The site on this Suppressor of fused-like domain-containing protein from Actinomycetes posed a problem of mixed chemistry. Its β-strands presented hydrophobic side chains next to polar backbone groups and arginines, so a binder had to cover a greasy surface without leaving buried polar atoms unpaired. A 63-residue minibinder was tried against it one mutation at a time, and each candidate was compared with the parent sequence, the best design up to that point. All structures and changes in binding were computed from modelled interfaces, and none was measured.

Target sequence: MAELTFSCSDVQPERWSAAPTLRFRLGISAPEGVRVHALILSVQLRIDPRARRYAPAEAAGLHGVFGTPERWATSMQALHFATVAAAVPGFTGRTEYDLMVPCTYDLEPGLGKYLHALAEGTVPVTLLFSGTMFTAPGPGDPDGVRVGRVPWDREARYALPVAVWRELMDLYFPGAAWLRLRRDTVDALLRHQARHAVPTADEALTALLSRSSEEDALCPTPR

Starting binder: SEMARLLDARVEAQKAYRLRQEFDDAENTVTFSIYRPSPDGIPGVFDEADLVSRHKFKLADDN

Computed backbone of the complex, before any changes:
């Protein structure tokens, strides 16, 4: 399929979903003269962290993901963002399709840390397209179906603004904030949560802060 | 009938069921497997106990 092409023109938070979801606006062009009955896609979304530069504060935050900058030549590999299925309705010429991408950053340990470390600019996203194209075989068989494979090298790229990611997080987690902590501090917190059957870090920290306030009240600073 | 299968696969994918496409180069086929959502639903990992339907198509030869 020499002329099947994909592009991405916009990414916005999806407001009408039960979970954090980004809507990627895709442009899809069929091969010349081809009637597409359906296009069943598997879309792999990757972040290429080598495709941008990082401020010193951002680089510091990436230490837990890629190590120090001296090690990035070998450690900074593509990050898996998501893999999603899409069923594109039939079309000729060109169509637009809104790809709904649930953001499962909590299932991809390095991804959340990476996105949290970025202060500004864009996230370099590559969309890799695979799947099956169902087409009409020609005028002599209007009810027939030709089943073809999406060519292996179909990609689109989008420079996803960090602001769009932040907007998504604020939409689904209003009033939340991110903390950068040492690993041993996080490990201690997780052990504390497990020991006391506390389901979230926020609840654990709130309880610990409340206990500290009570201790201060009971032991006033001496004069 | 293949059009009916195409519509069924499209409807299942739109219901947020999990869709798997598997290509077999030796047979020149594609198989669509549709699975129920799973509480342990890790992307890319499929449990046959959740299988709803499976459909195989012969891929057309490219000239």
């Amino acid at each position: 399929m020499a002329e099947l092409t994909f592009s991405c023109s916009d990414v916005q938070p999806e407001r009408w979903s039960a979970a954090p979801t980004l809507r990627f606006r895709l442009g899809i062009s069929a091969p010349e003269g081809v009637r597409v009955h359906a296009l069943i896609l598997s879309v792999q979304l990757r972040i290429d962290p080598r495709a941008r530069r990082y401020a010193p504060a951002e680089a510091a935050g990436l230490h837990g993901v890629f190590g120090t900058p001296e090690r990035w030549a070998t450690s900074m590999q593509a990050l898996h963002f998501a893999t999603v299925a899409a069923a594109v309705p039939g079309f000729t010429g060109r169509t637009e399709y809104d790809l709904m991408v649930p953001c499962t950053y909590d299932l991809e340990p390095g991804l959340g840390k990476y996105l949290h470390a970025l202060a500004e600019g864009t996230v370099p996203v590559t969309l890799l397209f695979s799947g099956t194209m169902f087409t009409a075989p020609g005028p002599g068989d209007p009810d027939g179906v030709r089943v073809g494979r999406v060519p292996w090298d179909r990609e689109a790229r989008y420079a996803l603004p960090v602001a769009v990611w932040r907007e998504l997080m604020d939409l689904y987690f209003p009033g939340a904030a991110w903390l950068r902590l040492r690993r041993d501090t996080v490990d201690a917190l997780l052990r504390h949560q497990a020991r006391h059957a506390v389901p979230t870090a926020d609840e654990a920290l709130t309880a610990l802060l409340s206990r500290s306030s009570e201790e201060d009240a009971l032991c006033p600073t001496p004069r | 009938s293949e059009m009916a299968r195409l519509l069924d696969a499209r409807v299942e994918a739109q219901k947020a069921y999990r869709l798997r496409q598997e290509f077999d180069d030796a047979e020149n086929t594609v198989t669509f497997s549709i699975y129920r959502p799973s509480p342990d639903g890790i992307p890319g990992v499929f449990d046959e106990a959740d299988l709803v339907s499976r459909h195989k198509f012969k891929l057309a030869d490219d000239n």

The first candidate carried A60V, in a binder loop where the alanine lay against target R146 and shared a backbone hydrogen bond with target V147. The mutation was predicted to be neutral and was not kept. Valine preserved both interactions and added contact with V147, while binder Q21 traded its packing against target I40 for G131. A bond between backbones probably depended little on the side chain.

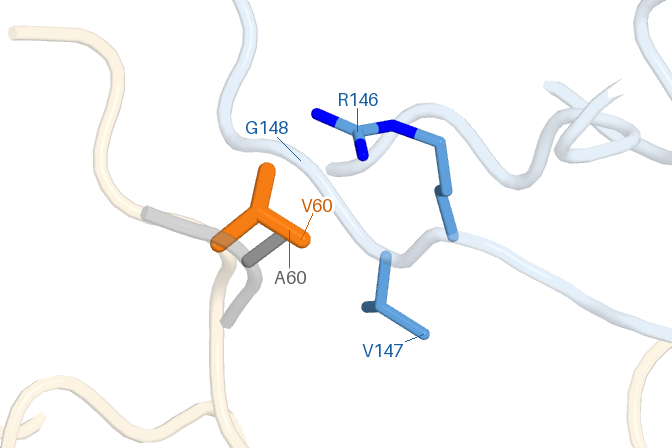
A60V is shown with the old side chain in gray, the new one in orange, and target R146, V147 and G148 in blue. Only one of the repeated predictions is pictured each time, with dashes for its possible hydrogen bonds; only those that persist from model to model count as bonds in the text.

In the binder's second strand, F32W replaced a phenylalanine that rested on target I40, T132 and F134. This candidate was predicted to be deleterious. It could not be placed on the target with confidence, so its contacts were unknown, though the larger indole may have been too bulky for the space.

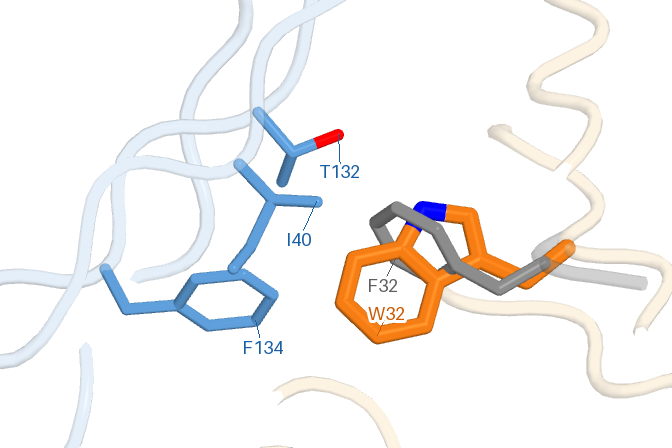
F32W is shown beside target I40, T132 and F134.

F32I exchanged the same ring, with its contacts to target I40, T132 and F134, for a branched aliphatic side chain. The change was predicted to be beneficial, and it entered the parent sequence. Isoleucine touched the same residues, but the binder shifted its position. Given the tryptophan result, a more compact hydrophobe may have let the two surfaces settle together better.

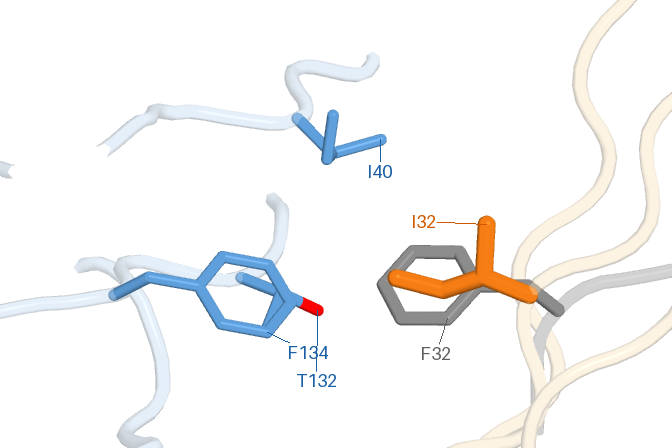
F32I is shown with target I40, T132 and F134.

Binder L59, a loop residue lying across target V147, G148 and R149, was shortened by L59S. The prediction was strongly deleterious. Serine only grazed that stretch, and the binder moved. New contacts from binder Q21 to target G131 and from binder D61 to the backbone of target R149 did not compensate, suggesting that the leucine's nonpolar cover was important.

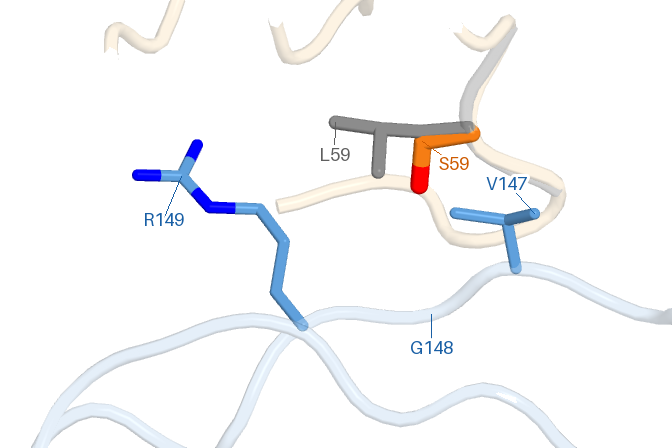
L59S appears alongside target V147, G148 and R149.

V30Y put a large aromatic residue in the binder's second strand, where valine had only brushed target T132 and V147. It was predicted to be strongly deleterious, and no reliable bound arrangement emerged. One possible reason was crowding, since a lightly touching residue does not necessarily have room to grow.

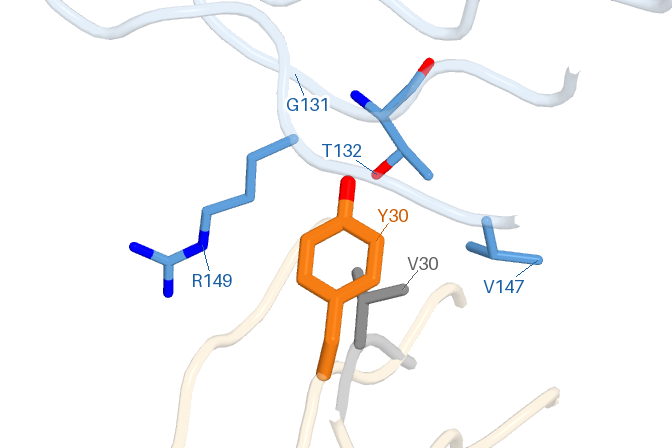
The V30Y variant is laid onto the earlier design's pose, with target G131, T132, V147 and R149.

Y17G removed the side chain of a binder loop residue that had no stable contact with the target. Predicted to be beneficial, it joined F32I in the parent sequence. Glycine made no stable contact either, but the binder repositioned: its helix brought L7 against target H37 and F134 and V11 against target A87, while binder I32 left target I40. A more flexible or less bulky loop may have allowed the helix to approach.

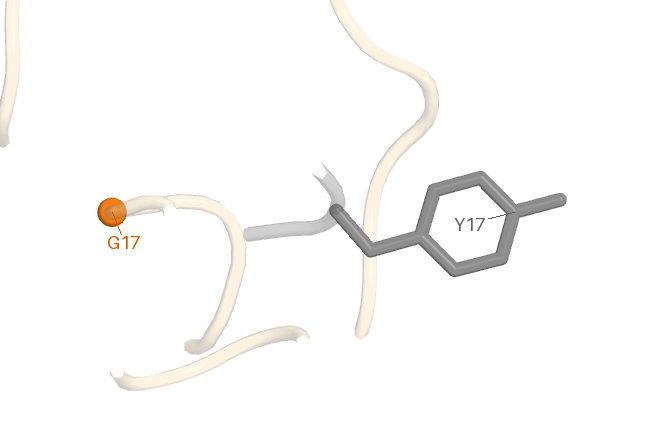
Y17G is shown with the old binder laid onto the new pose and no target residue near enough to draw.

Q14H altered a binder helix residue that touched target I40, A85 and A87 and hydrogen-bonded to the backbone of target L41 and A86. The effect was predicted to be neutral, so glutamine stayed. Histidine retained the packing and the bond to L41, though not the one to A86. Elsewhere, binder D62 gained a salt bridge to target R146, and binder I32 lost target F134. The polar ring apparently did enough of the amide's work.

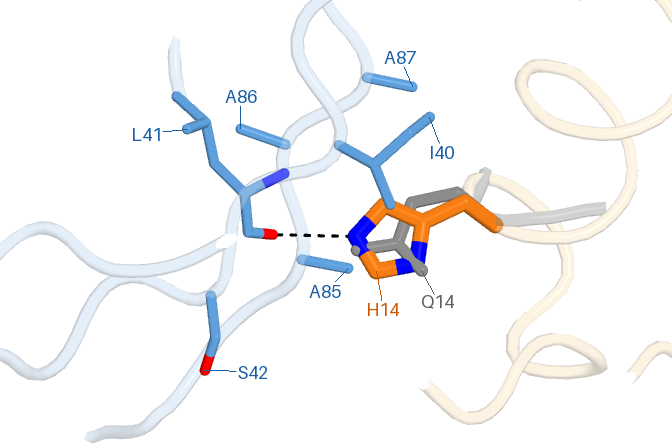
Q14H is shown among target I40, L41, S42, A85, A86 and A87.

Nearer the start of the helix, L7F enlarged the leucine that sat against target H37 and F134. This candidate was predicted to be neutral and was set aside. Phenylalanine kept those partners and reached target A38 and V145, while target F134 gained contact with binder R10 and lost it with binder I32. Leucine probably already supplied most of the useful hydrophobic contact.

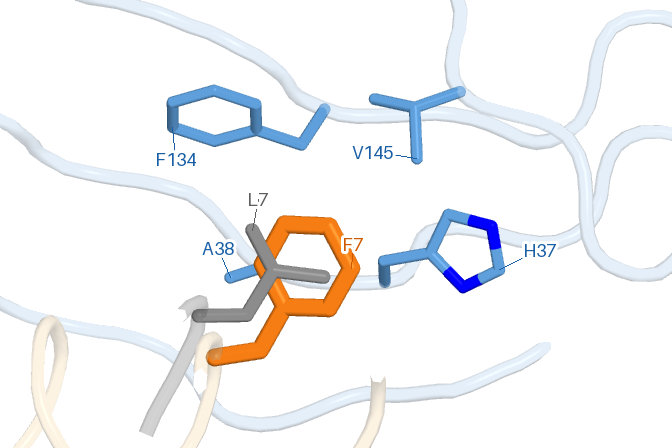
L7F is shown with target H37, A38, F134 and V145.

D61S removed a negative charge from a binder loop residue whose backbone hydrogen-bonded to target R146. The prediction was neutral, leaving the parent sequence unchanged. Serine made the same bond, as might be expected for an interaction that used the binder's main chain.

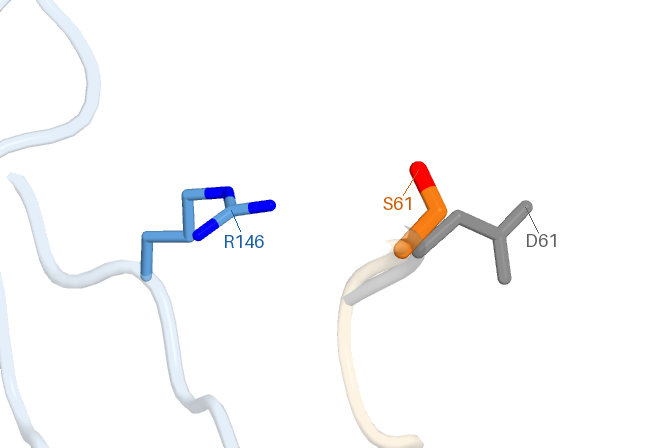
D61S appears next to target R146.

At the binder's C-terminus, N63Y replaced an asparagine that scarcely reached target R146. The mutation was predicted to be neutral and was not retained. Tyrosine nevertheless lay against target P31, V34, M133 and R146 and hydrogen-bonded to target T135 and R146. These contacts did not explain the lack of gain, although ordering a mobile chain end may have carried a cost.

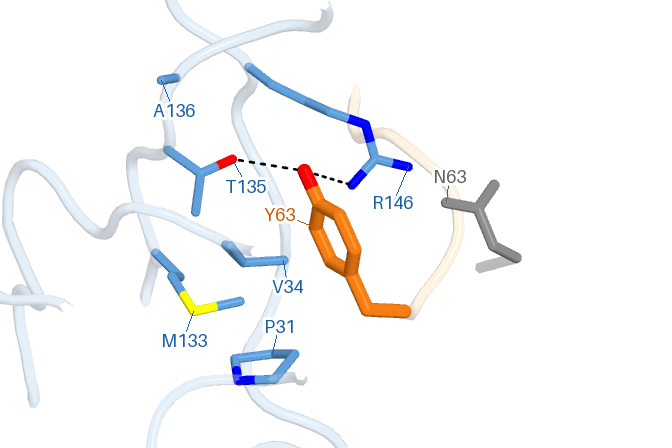
N63Y is shown with the old binder laid onto the new pose, near target P31, V34, M133, T135, A136 and R146.

A60Q placed a longer, polar side chain where alanine touched target R146 and paired with the backbone of target V147. It was predicted to be neutral, and alanine remained. Glutamine kept both interactions, though the backbone of binder D61 lost its bond to R146. Together with A60V, this suggested that the position contributed mainly through its backbone.

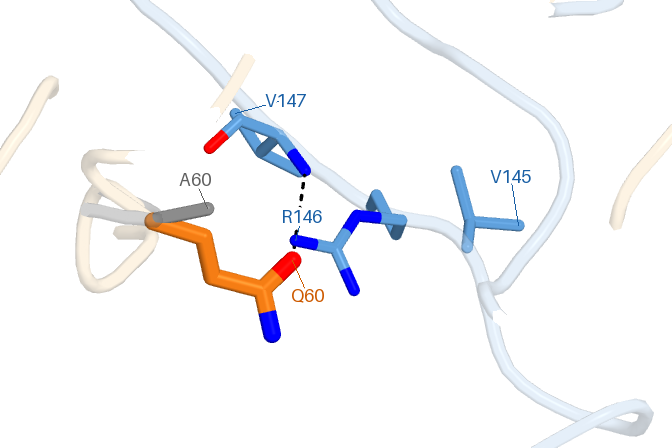
A60Q is shown beside target V145, R146 and V147.

With L7N, an amide of similar size took the place of the leucine contacting target H37 and F134. A deleterious effect was predicted. Asparagine found no lasting partner, and the binder shifted so that its E2 met target V145 and its L6 took over H37 and F134. Binder V11 lost target A87, and binder Q14 lost target I40 and its bond to target L41. Since phenylalanine had been tolerated, the patch seemed to need a hydrophobe at this position to keep the helix aligned.

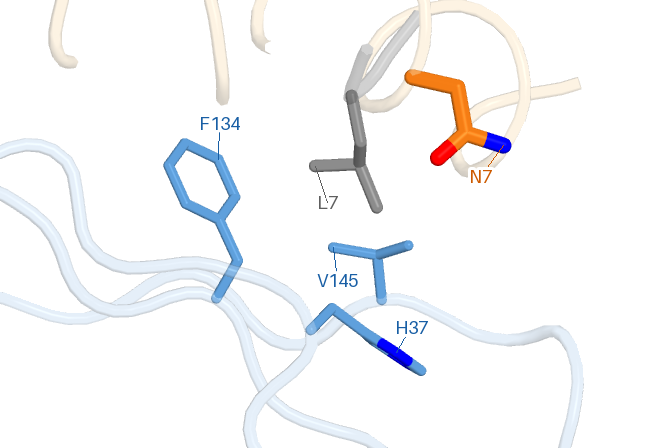
L7N is shown with target H37, F134 and V145.

Q14L substituted a hydrocarbon for the glutamine that touched target I40, A85 and A87 and bonded to the backbone of target L41 and A86. The candidate was predicted to be strongly deleterious. Leucine retained only the A87 contact, and binder L7 came away from target H37. Unlike glutamine and histidine, leucine could offer no side-chain hydrogen bond to the target backbone, which likely accounted for the difference.

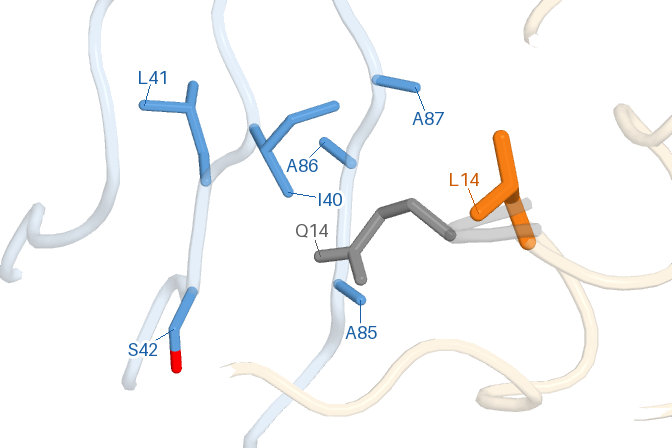
Q14L appears among target I40, L41, S42, A85, A86 and A87.

Near the binder's N-terminus, M3S trimmed a methionine that leaned on target V145. This was predicted to be neutral and was not carried forward. Serine instead formed a hydrogen bond to the backbone of target D143, perhaps an even exchange for the nonpolar contact.

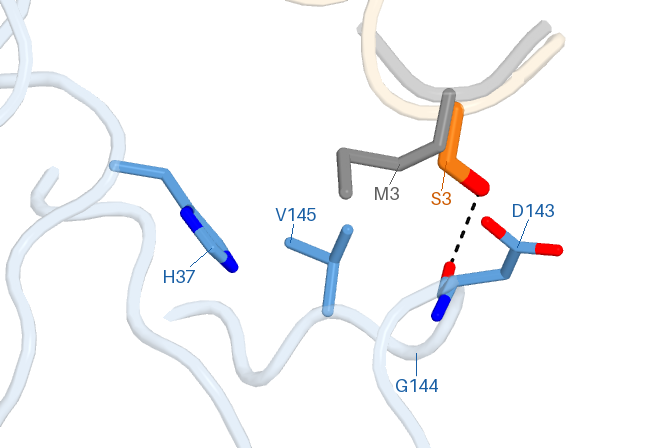
M3S is shown near target H37, D143, G144 and V145.

F23Y added a hydroxyl to a ring in the binder's first strand that lay over target G131 and R149. The addition was predicted to be deleterious. Tyrosine stayed against R149 and hydrogen-bonded to target T132 and the G131 backbone. Binder L19, I32 and D62 gained contacts with target A85, I40 and R146, respectively, but binder L7, V11 and Q14 lost theirs with target H37, A87 and I40. Accommodating the hydroxyl may have loosened the helix by more than the new bonds repaid.

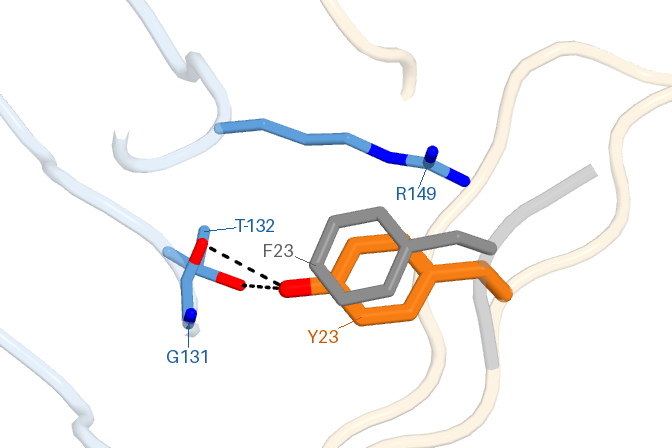
F23Y is shown with target G131, T132 and R149.

In the same strand, Q21S shortened a glutamine that touched target I40 and hydrogen-bonded to the backbone of target I40 and T132, as well as to the T132 side chain. The outcome was predicted to be strongly deleterious. Serine made only glancing contact with I40, probably being too short to reach the polar partners. The binder slid, bringing its M3 to target F134 and its L6 to I40 and F134, while its L7 and V11 lost their packing.

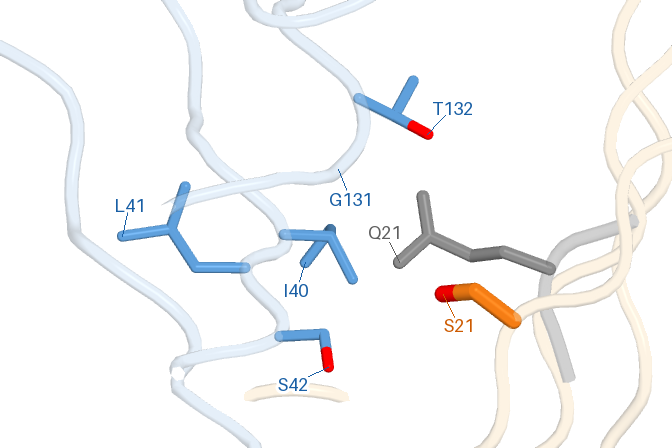
Q21S appears with target I40, L41, S42, G131 and T132.

R10I replaced a charged residue in the binder helix that only skimmed target I40 and F134. It was predicted to be beneficial and became part of the parent sequence. Isoleucine settled against I40, and binder Q14 moved its packing from target A85 to A86. Binder V11 lost target A87, and binder L19 lost I40. A compact hydrophobe probably suited this nonpolar patch better than a long, charged arginine.

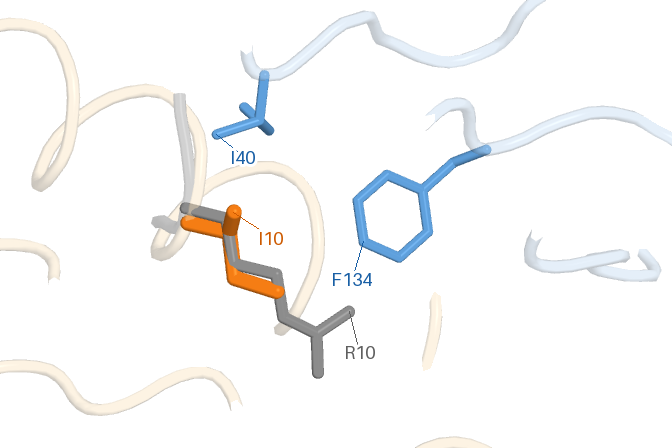
R10I is shown beside target I40 and F134.

K58D reversed the charge of a residue in the binder's third strand that made only slight contact with target V147. The reversal was predicted to be neutral, and lysine was kept. Aspartate was just as marginal to the interface, so charge here seemed to matter little.

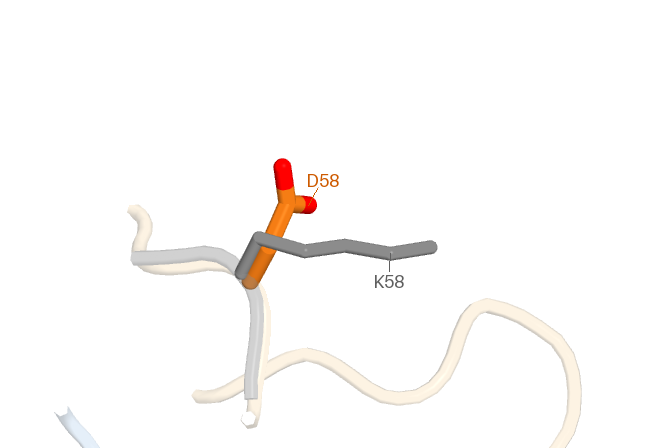
K58D is shown with no target residue close enough to draw.

The best design combined F32I, Y17G and R10I. It was predicted to be far better than the starting binder, and its interface was modelled with confidence.

Final binder: SEMARLLDAIVEAQKAGRLRQEFDDAENTVTISIYRPSPDGIPGVFDEADLVSRHKFKLADDN

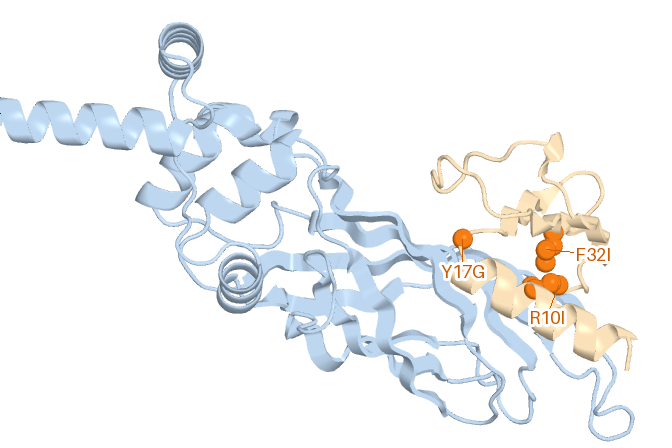
The whole final complex is shown with the target in pale blue, the binder in pale orange, and the side chains that differ from the start as orange spheres.

Overall, the predictions favored a binder that hydrogen-bonded to the target's backbone and surrounded those bonds with well-fitted hydrophobes. Binder Q21 needed the reach to bond with target I40 and T132, and binder position 14 needed a polar side chain, glutamine or histidine, able to bond with target L41. The patch of target H37, I40 and F134 favored leucine or phenylalanine at binder position 7 and isoleucine at positions 10 and 32. Binder F23 and L59 supplied nonpolar cover for target G131 and the stretch from V147 to R149, and glycine at binder position 17 appeared to help the helix dock. Binder F57, against target F134 and V147, and binder D25, salt-bridged to target R149, also belonged to the interface but were never varied.

Binder positions 60 and 61 bonded through their backbones and, like positions 3, 58 and 63, tolerated the substitutions tried. The predictions argued against tyrosine at binder position 30 or tryptophan at 32, small polar residues at 7 or 59, a hydroxyl on the ring at 23, and side chains at 14 or 21 that could not hydrogen-bond to the target's backbone.